# Designing a minibinder for a Strongyloidea TPR_REGION domain-containing protein

Target sequence: MILTQVAACCNHLHGNYYGLRRENEQAIRFFQRALRLNPGVASIWVLIGHEFMELKNNAAACMSYRKAIEIDPQDYRGWYGLGQMYDIIKMPTYSLYYYQQAHLCKPQDSRMLVALGGVYQKMGRLRYAEKCFISAFKYGDVEGIALWMLGK

Starting binder sequence: DDDDDDDDEDDLNEYILEKPQSQAKMLKELAAAGNDKAKMLEIIAKHRKKQAKRTAKFNKKLKKKGLPPVEDEELPPEFVIRLAKWFLQ

All structures here are modelled, and computation rather than measurement decides whether a change helps, harms or preserves binding.

## The binder's loop and helices

Problem: What happens with D8M in binder helix 1 and P68F in the loop?

Solution: The modelled interaction gets far weaker, and the starting design remains the incumbent. Binder D8 makes a backbone hydrogen bond with target Y128, while P68 only grazes target G124. The variant cannot be placed reliably, so its contacts are unknown and neither substitution can be singled out.

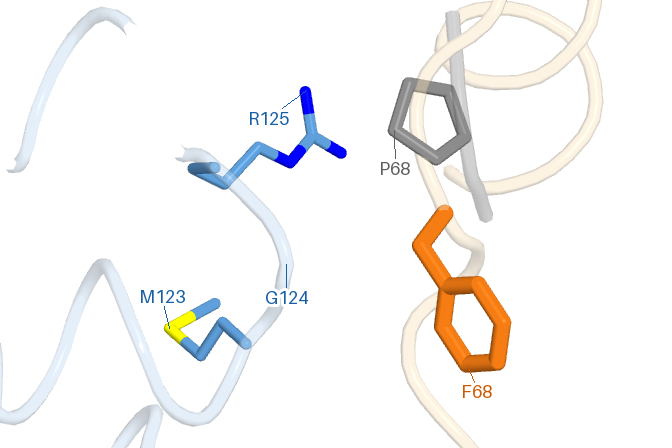
P68F near target M123, G124 and R125, with the variant overlaid on the earlier pose (old side chain gray, new orange, target residues blue). In every panel, a dashed line is a polar contact in that particular model; the text goes by what most predictions agree on, which may be fewer bonds.

Problem: How does the binder fare with L75Q in the loop and F79W in helix 3?

Solution: Predicted affinity falls, and both are dropped. In the incumbent, L75 rests against target M91 and Y94, and F79 against target N58, A59, C62, M85 and Y86. No dependable pose emerges for the variant. Glutamine may be too polar for its site, or tryptophan too bulky.

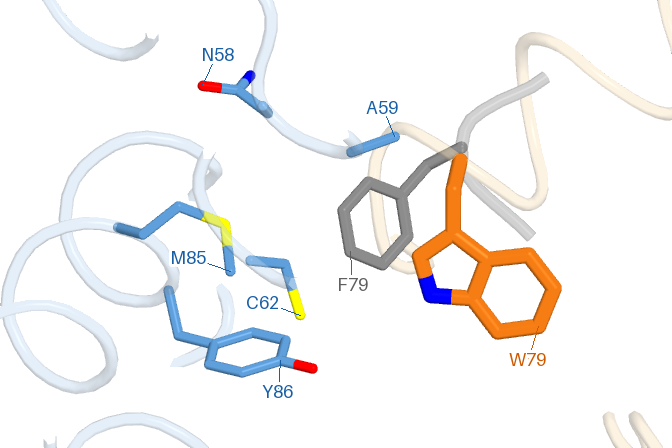
F79W overlaid on the earlier pose, with target N58, A59, C62, M85 and Y86.

## Helix 1 and the target's tyrosines

Problem: What does P20V do in binder helix 1?

Solution: It is predicted to be advantageous, and the variant becomes the incumbent. Proline touches target Y97, whereas valine lies against both Y94 and Y97. Valine also restores a backbone NH, so it plausibly steadies the helix while offering a small nonpolar surface to the rings. Elsewhere, binder L75 gains target Y86, and binder W86 gains target W45 and K67.

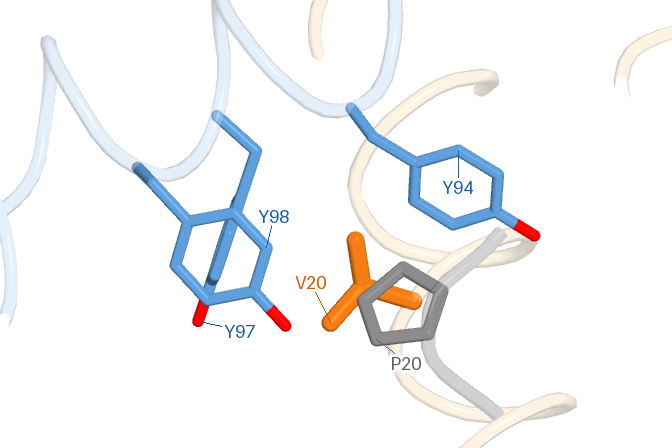
P20V with target Y94, Y97 and Y98.

Problem: How does D5N, near the binder's N-terminus, compare?

Solution: Predicted affinity is about level, so the incumbent stays. Asparagine loses aspartate's packing and salt bridge with target R127 but keeps the backbone hydrogen bond with target Y128. This suggests that the charge pair contributes little.

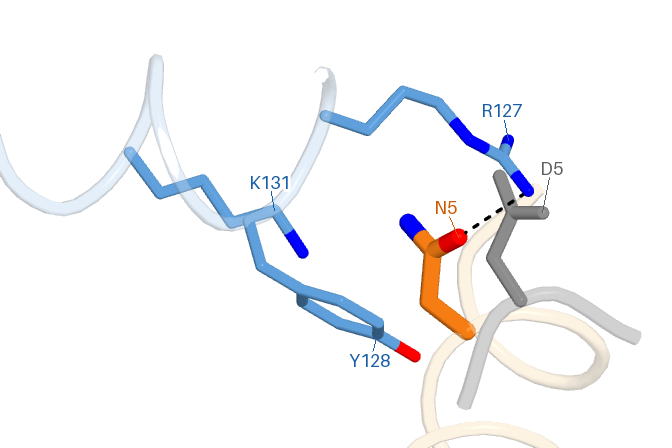
D5N with target R127, Y128 and K131.

Problem: What follows from E9Q in binder helix 1 and K37L in helix 2?

Solution: The modelled interaction gets stronger, and both are carried forward. E9 meets target Y128, while Q9 retains that packing and also lies against target Y120, forming a hydrogen bond with it. A neutral amide may sit more comfortably among these rings than a charge does. Position 37 has no lasting target contact before or after, but it could affect the fold, so the credit cannot be divided.

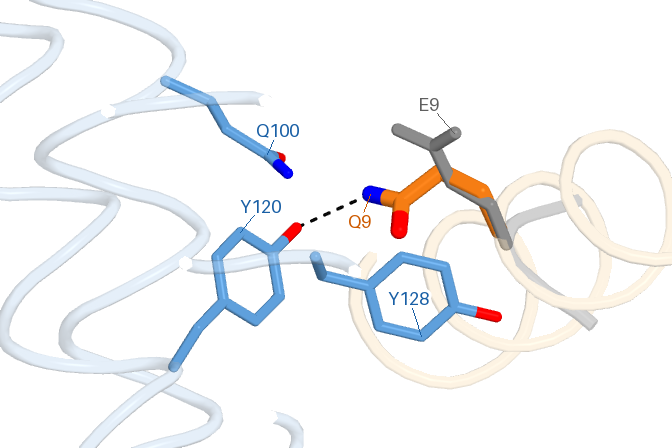
E9Q with target Q100, Y120 and Y128.

## The target surface from N58 to Y97

Problem: What is the effect of E73Y in the binder's loop with F79Y in helix 3?

Solution: The variant is far inferior by the score and is discarded. E73 lies along target M91, P92 and T93, hydrogen-bonding to both the backbone and side chain of T93. F79 contacts target N58, A59, C62 and M85. The variant's placement is too uncertain to interpret. Both enlargements of F79 accompany a predicted loss, which hints at limited room, though neither is tested alone.

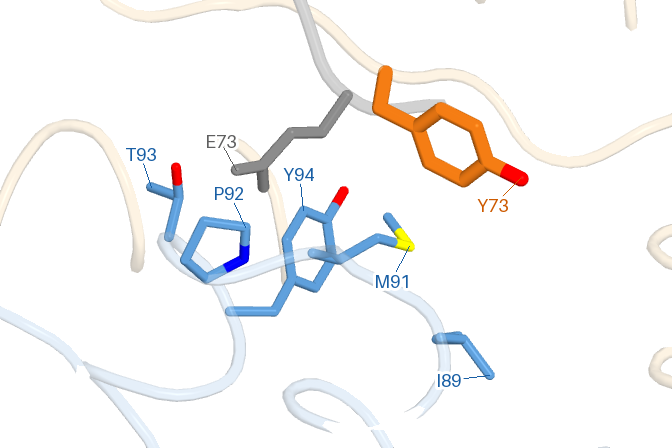
E73Y with target I89, M91, P92, T93 and Y94.

Problem: How do V20L and Q23I, a turn apart in binder helix 1, perform?

Solution: Together they are predicted to be damaging, so the incumbent stands. V20 contacts target Y94 and Y97, and Q23 hydrogen-bonds to target Y86 while resting on Y94. In the variant the binder shifts, bringing L20 against target W148 and M149, and I23 against M149. Isoleucine cannot make glutamine's hydrogen bond and leucine needs more space than valine, so either might unsettle the original fit.

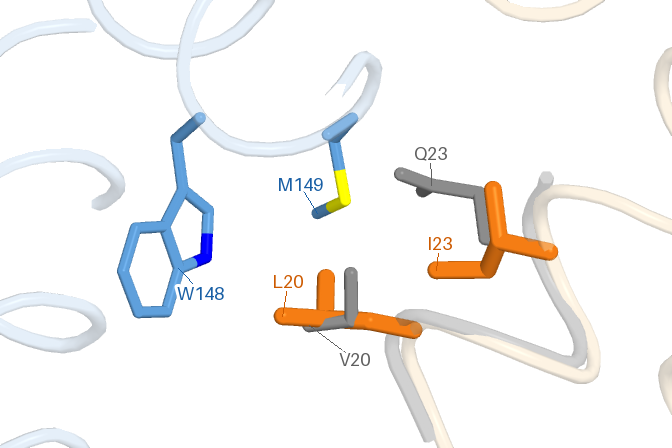
V20L and Q23I with target W148 and M149, the old binder overlaid on the new pose.

Problem: What comes of K19E in binder helix 1 plus W86F in helix 3?

Solution: Predicted affinity falls, and neither is kept. K19 hydrogen-bonds to target T93 and touches Y94, while E19 touches both and moves the hydrogen bond to Y94. Binder F86 keeps tryptophan's contacts with target A60 and M63 but loses K67. The charge reversal or the changed ring could be responsible, and these contacts do not settle which.

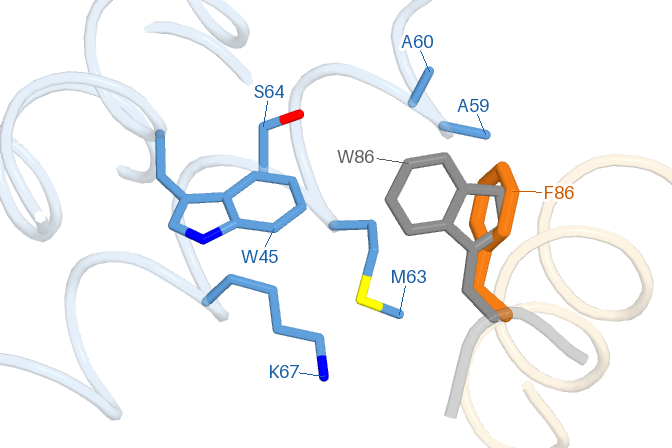
W86F with target W45, A59, A60, M63, S64 and K67.

Problem: What happens when binder helix 3 takes F79M and W86L?

Solution: The modelled interaction strengthens, making this variant the incumbent. M79 keeps target N58, A59 and M85 but gives up C62. L86 keeps target A60 and M63 and trades K67 for A59, so losing K67 at this position need not be costly. Binder F87 now reaches target R66 and K67, and binder D2 forms a salt bridge with target R127. Smaller aliphatic side chains may let the helix settle better against this alanine- and methionine-rich patch, although neither substitution is isolated.

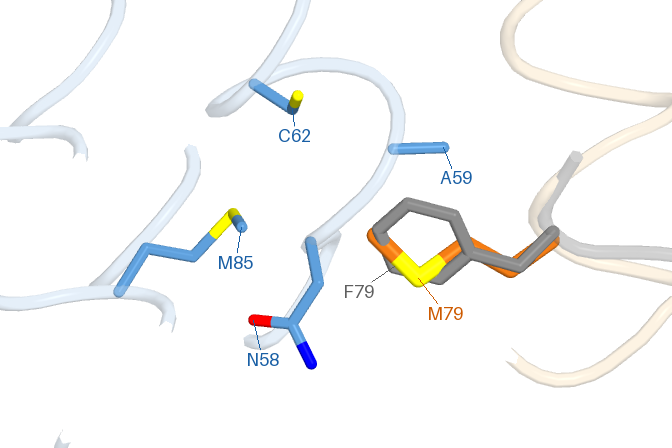
F79M with target N58, A59, C62 and M85.

Problem: How does the pairing of I16A and A24D in binder helix 1 turn out?

Solution: Predicted affinity rises, and both join the incumbent. I16 lies against target T93, L96 and Y97, whereas alanine only brushes T93 and Y97. Position 24, previously without a lasting contact, forms a salt bridge with target R66. Binder L17 gains target Y97 and binder V20 gains target Y98, while the D2 salt bridge and K19's hydrogen bond to target T93 disappear. The new charge pair, a helix reseated by removing bulk, or both could account for the gain.

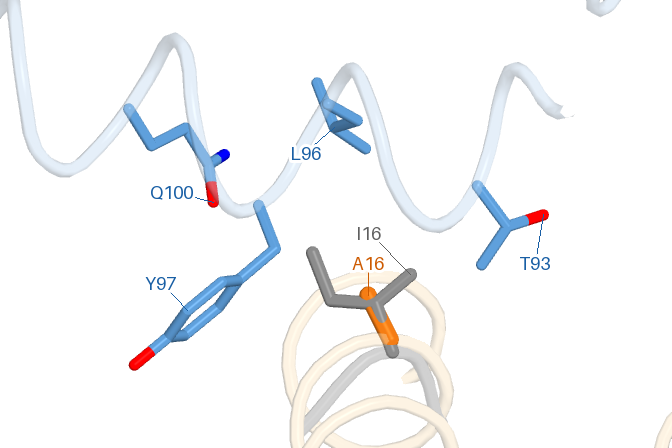
I16A with target T93, L96, Y97 and Q100.

## Around target M91 to Y97

Problem: What do K19Q in binder helix 1 and F87A in helix 3 change?

Solution: They are predicted to be tolerated, without displacing the incumbent. Q19 keeps lysine's contact with target Y94 and adds T93. A87 hardly reaches target M63, whereas F87 rests on both M63 and R66. The ring seems dispensable, unless glutamine compensates for its removal.

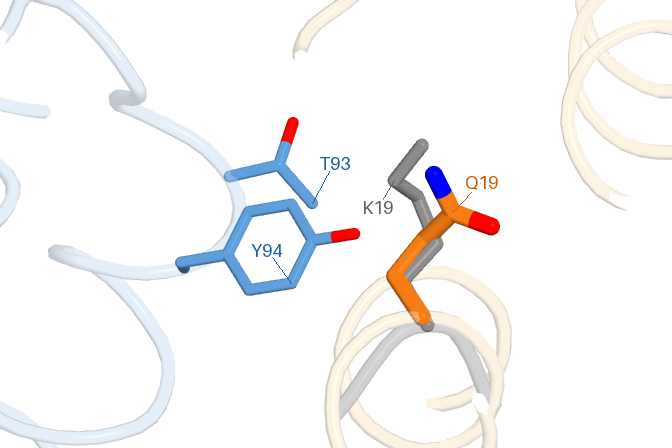
K19Q with target T93 and Y94.

Problem: How does the binder's loop respond to E73P?

Solution: The modelled interaction weakens, so E73 stays. Glutamate spans target M91 through Y94 and hydrogen-bonds to T93, but proline touches only M91. Binder D72 picks up a hydrogen bond to target T93, evidently without making up the difference. Proline lacks a backbone NH and restricts the chain's shape, which may hinder the loop from following this surface.

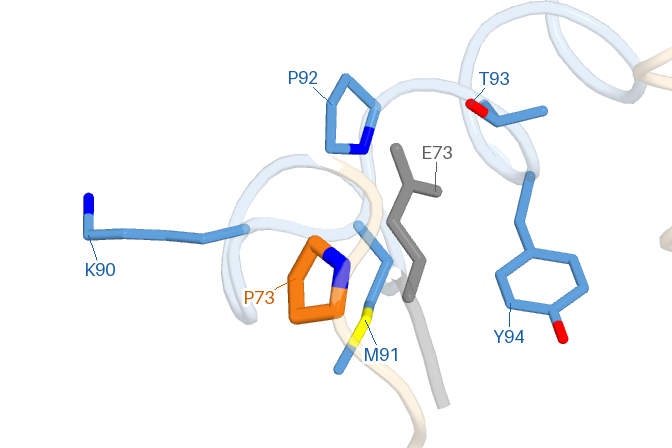
E73P with target K90, M91, P92, T93 and Y94.

Problem: What results from L17K and L27I in binder helix 1?

Solution: Predicted affinity holds roughly steady, and the incumbent is retained. K17 lies against target Y97 as leucine does, presumably using the nonpolar stretch of its side chain. Position 27 only skims target R66 with either residue.

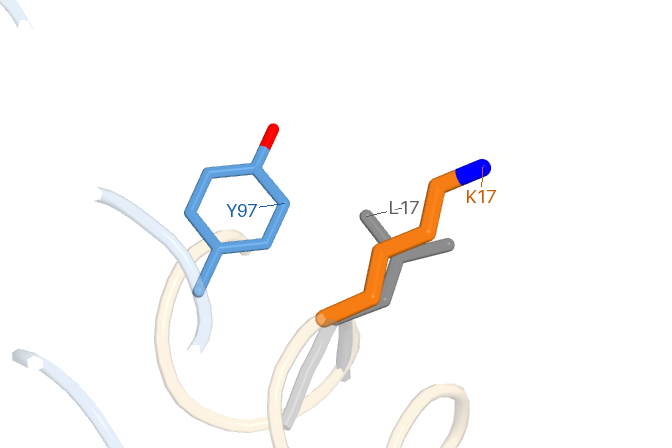
L17K with target Y97.

Problem: How does E73Q in the binder's loop fare alongside R82H in helix 3?

Solution: The variant is comparable by the score and is not adopted. Q73 touches only target M91, losing the hydrogen bonds to T93, while H82 keeps arginine's contact with target A59. Binder E71 moves onto target M91 and P92, and binder K19 onto target T93. Such compensation suggests that lost hydrogen bonds alone do not explain the proline result.

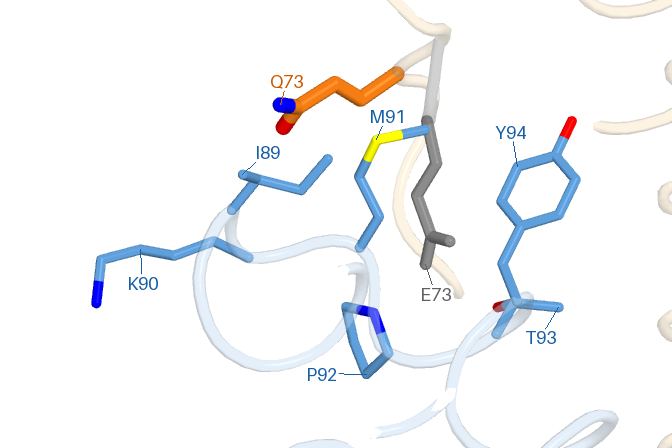
E73Q with target I89, K90, M91, P92, T93 and Y94.

Problem: What about E73R and R82K at the same binder positions?

Solution: Again the pair is predicted to be tolerated, and the incumbent stays. R73 leaves target M91 through Y94, instead lying against target K90 and hydrogen-bonding to the backbone of I89 and K90. K82 still touches target A59, and binder E71 again covers target M91 and P92. The loop appears able to rearrange around a flexible polar residue of either charge.

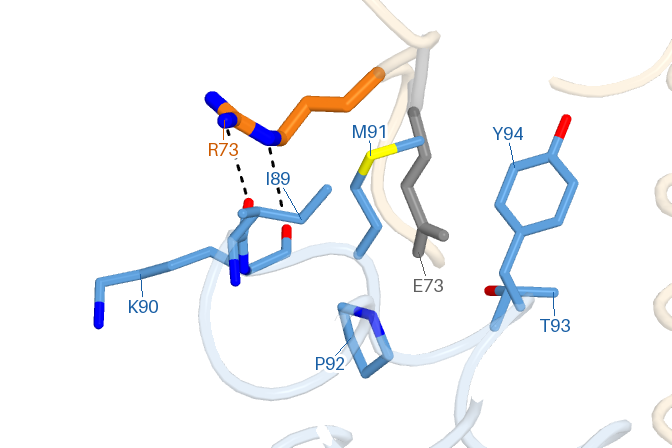
E73R with target I89, K90, M91, P92, T93 and Y94.

## What this target wants

The best design carries E9Q, I16A, P20V, A24D, K37L, F79M and W86L. It is far superior to the start by the score, and its interface is modelled with confidence.

Final binder sequence: DDDDDDDDQDDLNEYALEKVQSQDKMLKELAAAGNDLAKMLEIIAKHRKKQAKRTAKFNKKLKKKGLPPVEDEELPPEMVIRLAKLFLQ

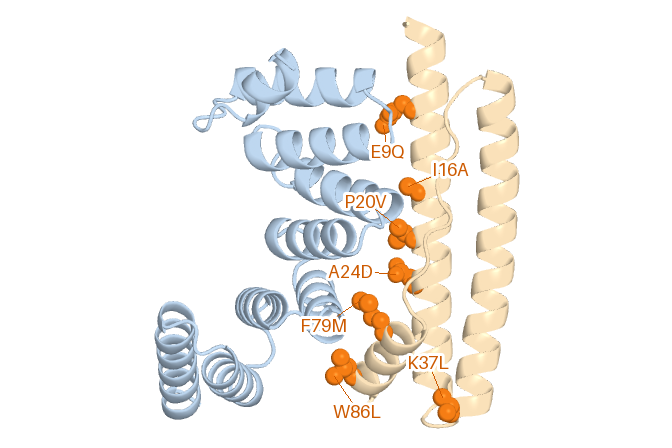
The final complex, with the target pale blue, the binder pale orange and side chains that differ from the start as orange spheres.

Along helix 1, the predictions favor a compact nonpolar residue at binder position 20, against target Y94, Y97 and Y98. Polar partners accompany it: binder Q9 for target Y120, N13 for target Q100, Q23 for target R66 and Y86, and D24 for target R66. Alanine suffices at binder position 16 when paired with D24.

On helix 3, they favor aliphatic side chains, with binder M79, L83 and L86 covering the patch around target A59, M63 and M85. In the loop, binder L75 supplies nonpolar contact with target Y86 and M91, and position 73 suits a flexible polar residue. Binder positions 5, 17, 27, 82 and 87 look more permissive.

The predictions argue most directly against proline at binder positions 20 and 73. Larger rings at 79, tyrosine at 73, glutamine at 75, and the pairs V20L/Q23I, D8M/P68F and K19E/W86F are also disfavored, though that evidence comes only from combined substitutions.